# A nanobody against phage tail assembly chaperone G

The target, from the Bacillus cereus group, possibly a single domain of the protein: MELKLRIDGKLKTFKQAANMPAIRFKQSIALASQFEVNPSEELLERIVEFISNDLYDSKFTPEEFWGGLNVDELLKVVMEQLASPMHRSRAYIEQLKN

The starting nanobody: QVQLQESGGGLVQPGGSLRLSCAASGSSISNFLLGWYRQDPGKGRELVALIGRKGGAMYAGSVKGRFTISRDNAKNTVYLEMSSLKPEDTAVYYCNAWKLTSSGTVEFFWGQGTQVTVSS

Folding the sequences together gives this model.
């Protein structure tokens, strides 16, 4: 799963961590579910911190996330990133076999 | 697939009120997170309000206390009640619906927009 952010006028591409512990999958789904049911600015801020720190291993800051996206794509990107562990479930299982 | 159609925009004096409606067709909105965005010419769309599946709502600071988002799942419609309107509220207002599918993809849908103009 990748994320493209505009930082210092340049479009940069970041990759999520290759190995994702099950706890991050659980946290990601829980955040997505909470936001869909009862959105708030506080929850959105926590989600952005989670994406930066836990999904991307701090390869960019929360501030760079906020500044690197157009406002009209923000919620779509946020939810796609939170949903990414569901897409990665097969890759995670294959890593366990090794 | 859901199609969204906004209505209720128009010209209003400062301090006035409008009610925007967004009628959905093709699918029930009951499983969607719903929102209103607005866009000034030459700028990106700004989030105005969101309403979750259980009715919890979130607002941009600039409209908090003046705007109210609501949903009527039986009528398949989301509303934005706007009061104490100011010239800076002038924009095209867009309805938005999205959900996370069981396969982990995000479905995102936009309406065509309705113009709100606040002017003397």
């Amino acid at each position: 799963m990748e994320l493209k952010l505009r930082i210092d006028g340049k479009l940069k591409t970041f990759k999520q961590a290759a190995n994702m512990p099950a706890i991050r999958f659980k946290q990601s789904i829980a955040l997505a579910s909470q936001f869909e049911v009862n959105p708030s600015e506080e929850l959105l801020e926590r989600i952005v911190e989670f994406i930066s720190n836990d999904l991307y291993d701090s390869k960019f800051t929360p501030e760079e996330f906020w500044g690197g996206l157009n406002v009209d794509e923000l919620l779509k990107v946020v939810m796609e990133q939170l949903a990414s562990p569901m897409h990665r479930s097969r890759a995670y299982i294959e890593q366990l076999k090794n | 697939q859901v199609q969204l159609q906004e209505s209720g925009g128009g010209l209003v004096q400062p301090g006035g009120s409008l009610r925007l409606s967004c009628a959905a067709s093709g699918s029930s909105i009951s499983n969607f997170l719903l929102g209103w965005y607005r866009q000034d010419p030459g700028k990106g769309r700004e989030l105005v309000a969101l309403i979750g599946r259980k009715g919890g709502a979130m607002y941009a600071g600039s409209v908090k206390g003046r705007f109210t988002i609501s949903r009527d799942n039986a009528k398949n419609t989301v509303y934005l009640e706007m009061s104490s309107l100011k010239p800076e509220d002038t924009a095209v207002y867009y309805c938005n619906a999205w959900k996370l599918t069981s396969s982990g993809t995000v479905e995102f849908f936009w309406g065509q927009g309705t113009q709100v103009t606040v002017s003397s």

The site has two parts. On the target, F35, E36 and V37 end a helix that leads into the N38–P39–S40 loop and on to E41. Nearby, a helical stretch from V71 to R90 presents nonpolar L75, M79 and A83 among charged neighbours.

All structures and binding outcomes here come from computation, with nothing measured. Numbering runs sequentially along each chain and follows no antibody scheme. Each mutant derives from the parent sequence, the best design so far.

## CDR2 and its neighbours at the helix end

The first change, M58F, replaces a binder methionine resting on target P39, S40 and E41. Compared with the parent sequence, the mutant shows a predicted loss of affinity. It cannot be placed reliably on the target; perhaps a rigid ring follows this loop less well than a flexible chain.

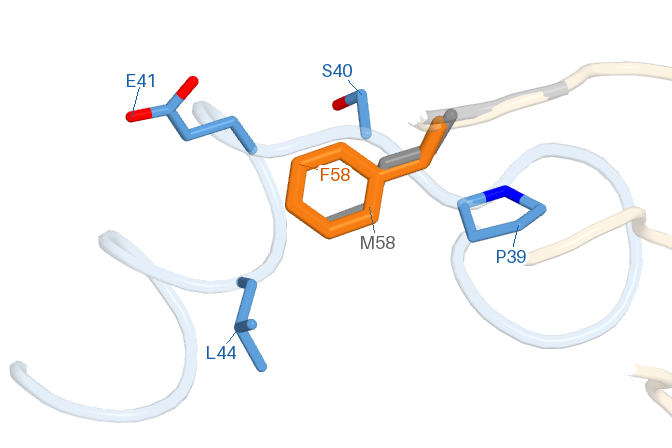
M58F beside target P39, S40, E41 and L44, with the old side chain gray, the new one orange and target residues blue. Here and below, any dashes link polar atoms that lie close in one sampled model; some don't hold up in repeat predictions, and the text doesn't count them.

R53E, T105H and F108I come together. Binder R53 holds target E36 by a backbone hydrogen bond and a salt bridge, T105 grazes target H87, and F108 lies against target L75 and K76. Introducing these changes decreases predicted affinity, and no dependable complex emerges. Repulsion between the new glutamate and E36 is plausible, though not tested separately.

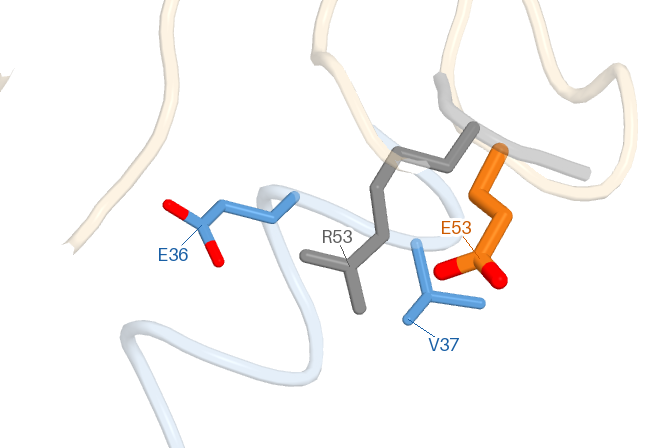
R53E near target E36 and V37.

The next mutant carries L50I, Y59F and T105N. Binder L50 sits against target F35, P39 and L75, while Y59 and T105 skim target E41 and H87, respectively. For predicted binding, the set is neither a clear gain nor a loss, and it is not kept. Isoleucine retains leucine's partners, as might be expected of an isomer. F59 makes no lasting contact, N105 still skims H87, and binder L33 leaves P39.

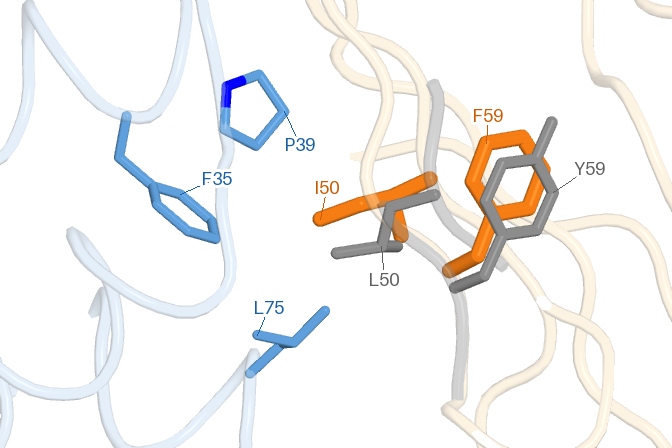
L50I and Y59F, with target F35, P39 and L75.

L33M, R53K and T105I alter the CDR1 leucine lying on target F35, E36 and P39, the arginine paired with E36, and the threonine near H87. This mutant shows a predicted gain in affinity and becomes the parent sequence. M33 keeps the same partners, and I105 has no persistent contact. K53 preserves the bonds to E36, packs against it and adds a backbone hydrogen bond with target V37. That closer fit may explain the gain, but no single change can be credited.

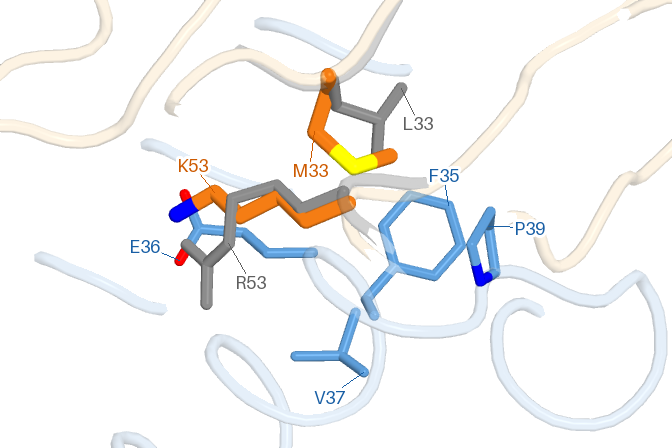
L33M and R53K against target F35, E36, V37 and P39.

## The CDR2 turn

L50I returns with G52K and G55S. Besides the leucine on the nonpolar patch, this replaces binder G52, lightly touching target E36, V37 and P39, and G55, just reaching V37. Introducing the trio sharply decreases predicted affinity and leaves the binding geometry uncertain. Since L50I was tolerated earlier, suspicion falls on the glycines: there may be no room for a lysine at 52.

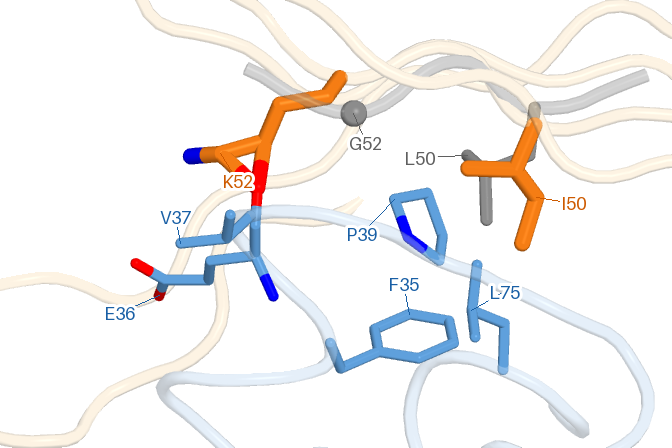
L50I and G52K among target F35, E36, V37, P39 and L75.

G55S alone gives a small side chain to the glycine bordering target V37. In predicted binding it is about level with the parent sequence, which stands. The serine only brushes target V37 and N38. Its tolerance points to G52K as the likeliest cause of the preceding loss.

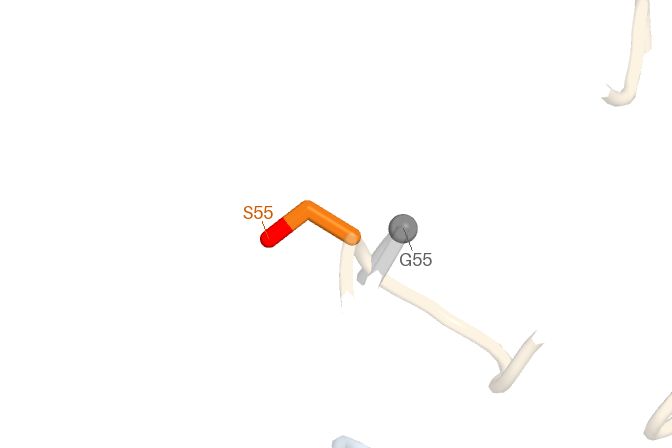
G55S, with no target residue near enough to draw.

K54G removes a side chain that leans on target V37, at a position whose backbone also bonds to that valine. Relative to the parent sequence, the mutant gains predicted affinity, and the change is carried forward. The backbone bond survives, while binder W98 now reaches target L75 and the backbone of binder V106 bonds to target E80. Glycine may ease the turn and let the whole binder settle differently.

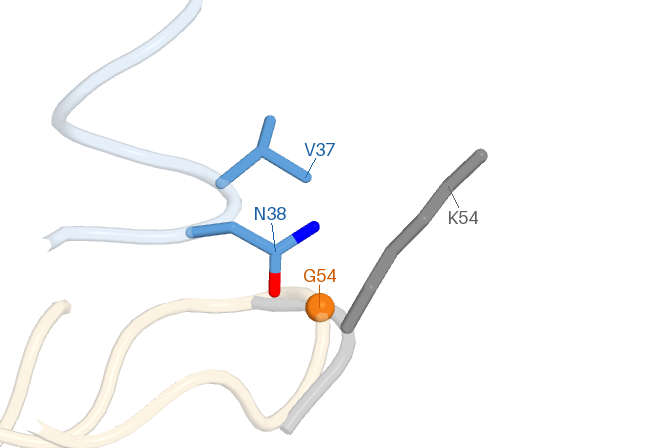
K54G beside target V37 and N38.

## CDR3 on the helical stretch, and the CDR2 flank

F108N replaces a binder ring that now rests on target K76. Introducing it leaves predicted affinity essentially unchanged, and phenylalanine stays. N108 has no stable partner, and binder L47 and V106 lose touch with target L75 and M79, respectively. The ring appears dispensable here.

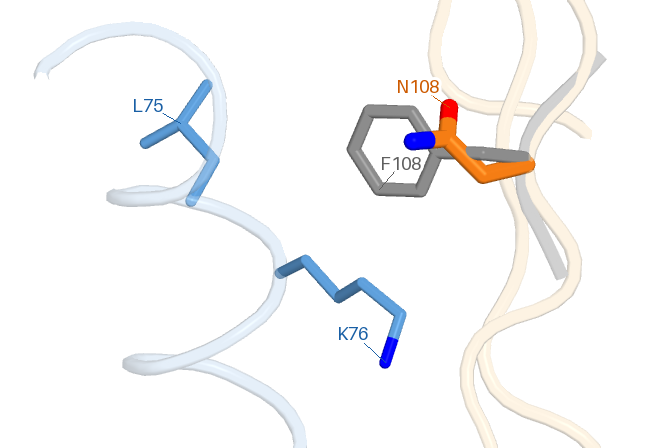
F108N near target L75 and K76.

S102A alters a CDR3 serine at the fringe of target M86. For modelled binding it is neither an advance nor a setback, and it is not adopted. The alanine backbone forms a hydrogen bond to target R90, which may offer little over bonding to water.

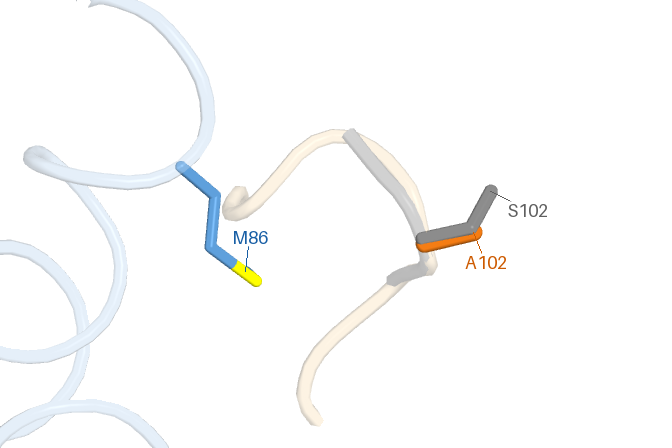
S102A beside target M86.

G54V, Y59K and V106Q span both loops. Binder G54 bonds to the backbone of target V37, Y59 grazes target E41, and V106 nestles among target K76, M79 and E80, its backbone bonded to E80. Against the parent sequence, the mutant shows a large predicted loss of affinity. Q106 keeps only M79, V54 presses on V37, and K59 finds no regular partner. Among other shifts, binder K64 loses its salt bridge with E41, and L100 trades target A83 for M86. A longer, polar residue at 106 and a stiffer turn could both contribute.

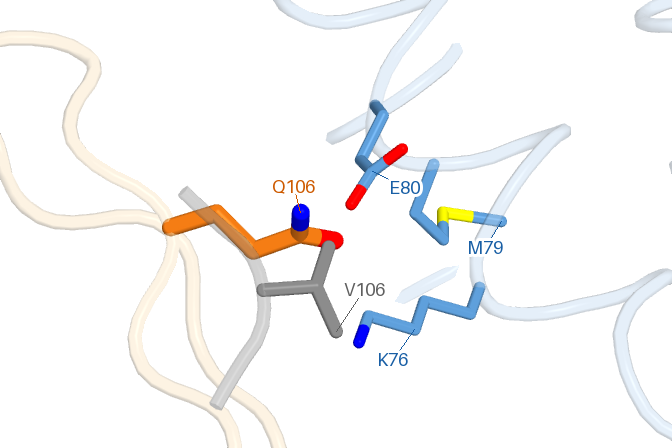
V106Q with target K76, M79 and E80.

G56V replaces a glycine whose backbone bonds to target N38. Introducing valine decreases predicted affinity. Packing on N38 replaces that bond, and binder K53 and G54 lose their backbone bonds to target V37, although CDR3 gains contact with target E36. The branched side chain probably distorts the turn.

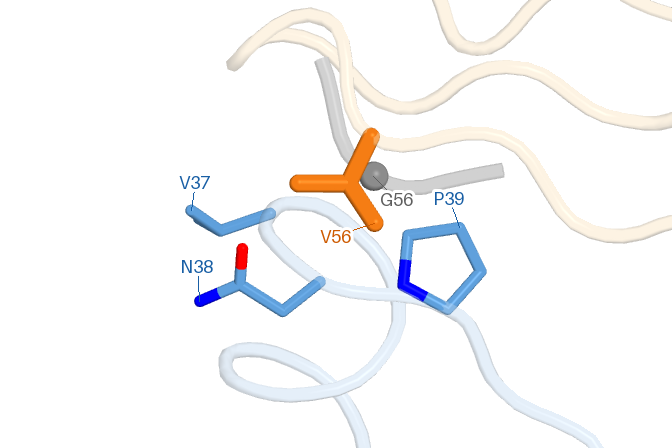
G56V beside target V37, N38 and P39.

S102V revisits the serine bordering target M86. In terms of predicted binding, it roughly matches the parent sequence and is not retained. Valine too hardly reaches M86, and binder W98 slips off target L75. As with alanine, the position seems peripheral.

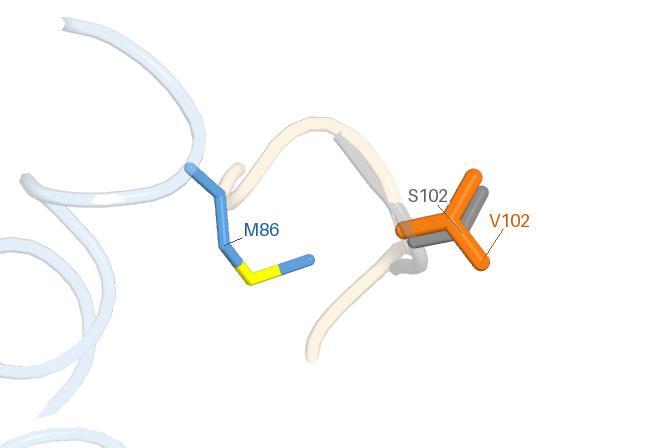
S102V near target M86.

K53I replaces the lysine that lies along target E36 and pairs with the backbone of E36 and V37. The mutant shows lower predicted affinity than the parent sequence. The backbone pairing persists, but packing on E36 disappears, as does the bond from binder V106 to target E80. A long, positive side chain seems to suit the glutamate, consistent with the mutant containing R53E.

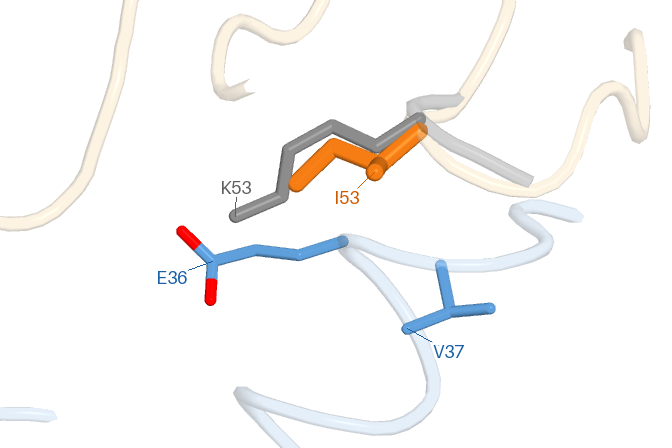
K53I against target E36 and V37.

## The nonpolar centre and the CDR3 tip

W98L exchanges the binder tryptophan spanning target F35, L75 and M79 for a smaller aliphatic residue. In predicted binding it is an improvement, and the mutant becomes the parent sequence. Leucine keeps L75 and M79 but releases F35. Binder R45 now meets target D72, K53 packs against target V37, and the L100 backbone bonds to target E36, while L47 loses its contact with L75 and V106 its bond to E80. Less bulk at the centre may let the surrounding residues seat better.

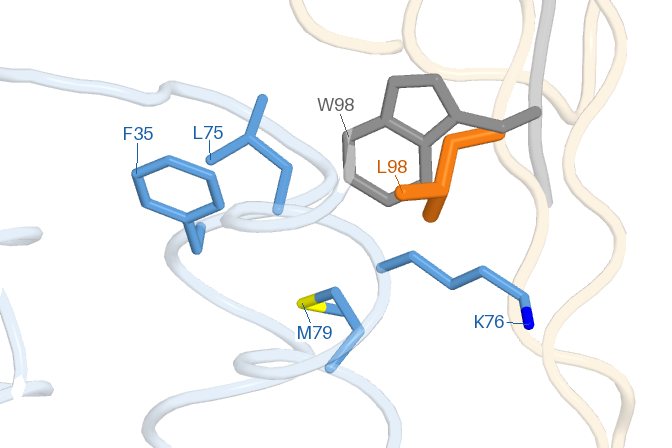
W98L among target F35, L75, K76 and M79.

S103G trims a serine in glancing contact with target M86, H87 and R90. The mutant shows no appreciable shift in predicted affinity, so the parent sequence stands. Glycine still skirts M86 and H87, suggesting that the serine contributes little.

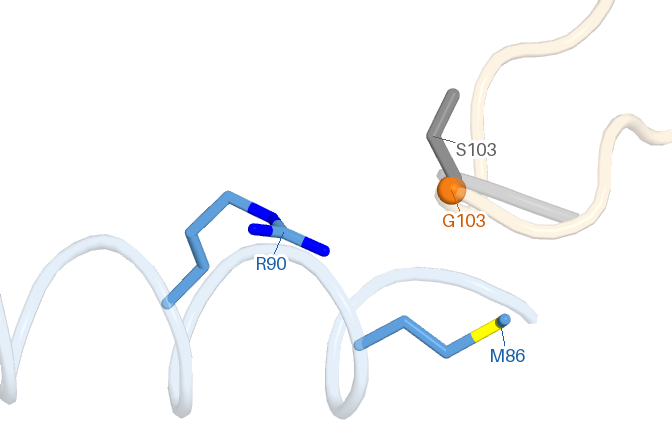
S103G near target M86 and R90.

G54A, L98W and K99R alter the glycine bonded to target V37, the leucine on target L75 and M79, and a lysine just touching target E36. Introducing them greatly decreases predicted affinity. A54 adds packing on V37, W98 lies on target F35, E36 and M79, and R99 remains marginal. Some contacts form elsewhere, but binder K53, L100 and W110 lose packing on target V37, M79 and D72, respectively. Restoring bulk at both 54 and 98 is the likely cost, though K99R cannot be excluded.

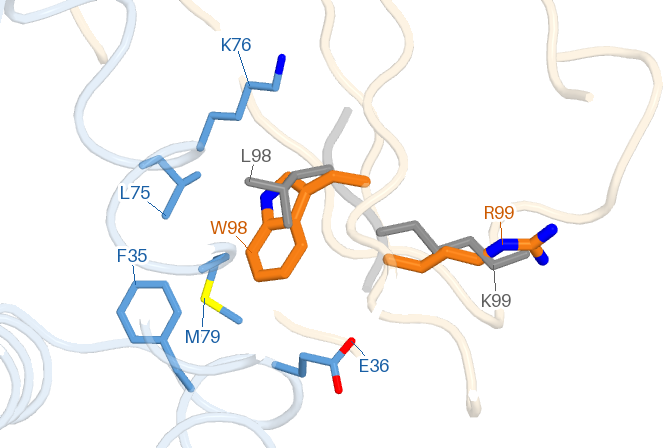
L98W and K99R with target F35, E36, L75, K76 and M79.

M33D, L100V and F108W are made together. Binder M33 covers target F35 and E36; L100 rests on target M79 and A83, its backbone bonded to E36; and F108 meets target K76. For predicted binding, this is a large step backward, with no trustworthy arrangement to inspect. Aspartate would put a negative charge beside an aromatic ring and a glutamate, but the shorter valine or larger tryptophan may share the blame.

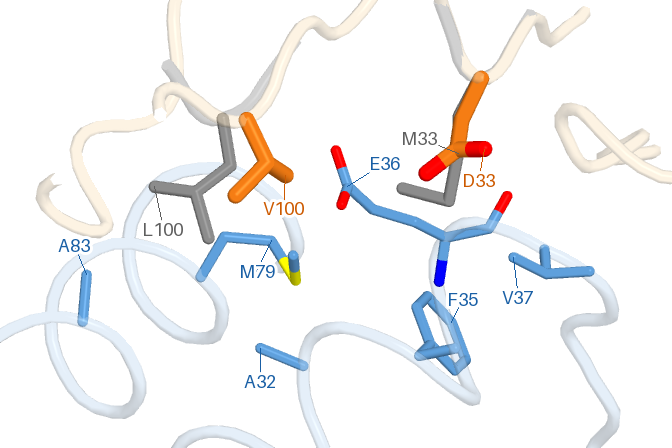
L100V and M33D laid onto the parent sequence's pose, with target A32, F35, E36, V37, M79 and A83.

## The whole interface

The best design carries L33M, R53K, K54G, W98L and T105I. It is predicted to bind far better than the starting nanobody, and its interface is modelled with confidence.

Its sequence is: QVQLQESGGGLVQPGGSLRLSCAASGSSISNFMLGWYRQDPGKGRELVALIGKGGGAMYAGSVKGRFTISRDNAKNTVYLEMSSLKPEDTAVYYCNALKLTSSGIVEFFWGQGTQVTVSS

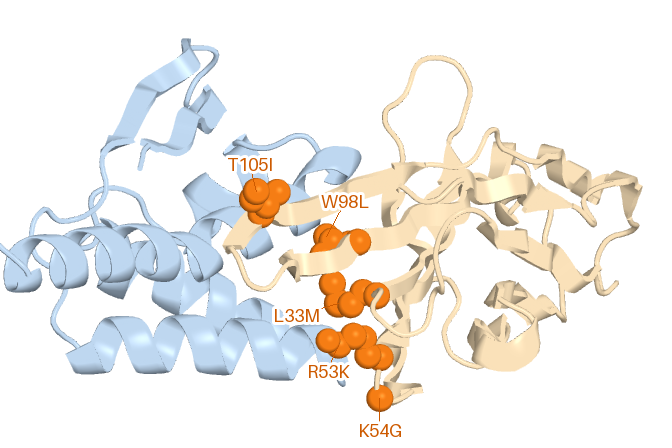
The final complex, with the target pale blue, the binder pale orange and side chains that differ from the start as orange spheres.

The predictions favor moderately sized nonpolar side chains over target F35, P39, L75, M79 and A83, supplied by binder M33, L50, M58, L98, L100 and V106. The evidence is most direct at 58 and 98, where the aromatic alternatives fare worse. They also favor a CDR2 backbone bonded to target E36, V37 and N38, with a long, positive side chain at 53 and glycine at 54, 56 and probably 52.

In the model, the framework completes the rim, with binder Y37, R45 and W110 on target D72 and K64 paired with target E41, though none was varied. Binder positions 55, 102, 103 and 108 tolerate the single changes tried. The predictions argue against crowding the CDR2 turn or the centre and, less certainly, against acidic residues facing target E36 or a polar one at binder position 106.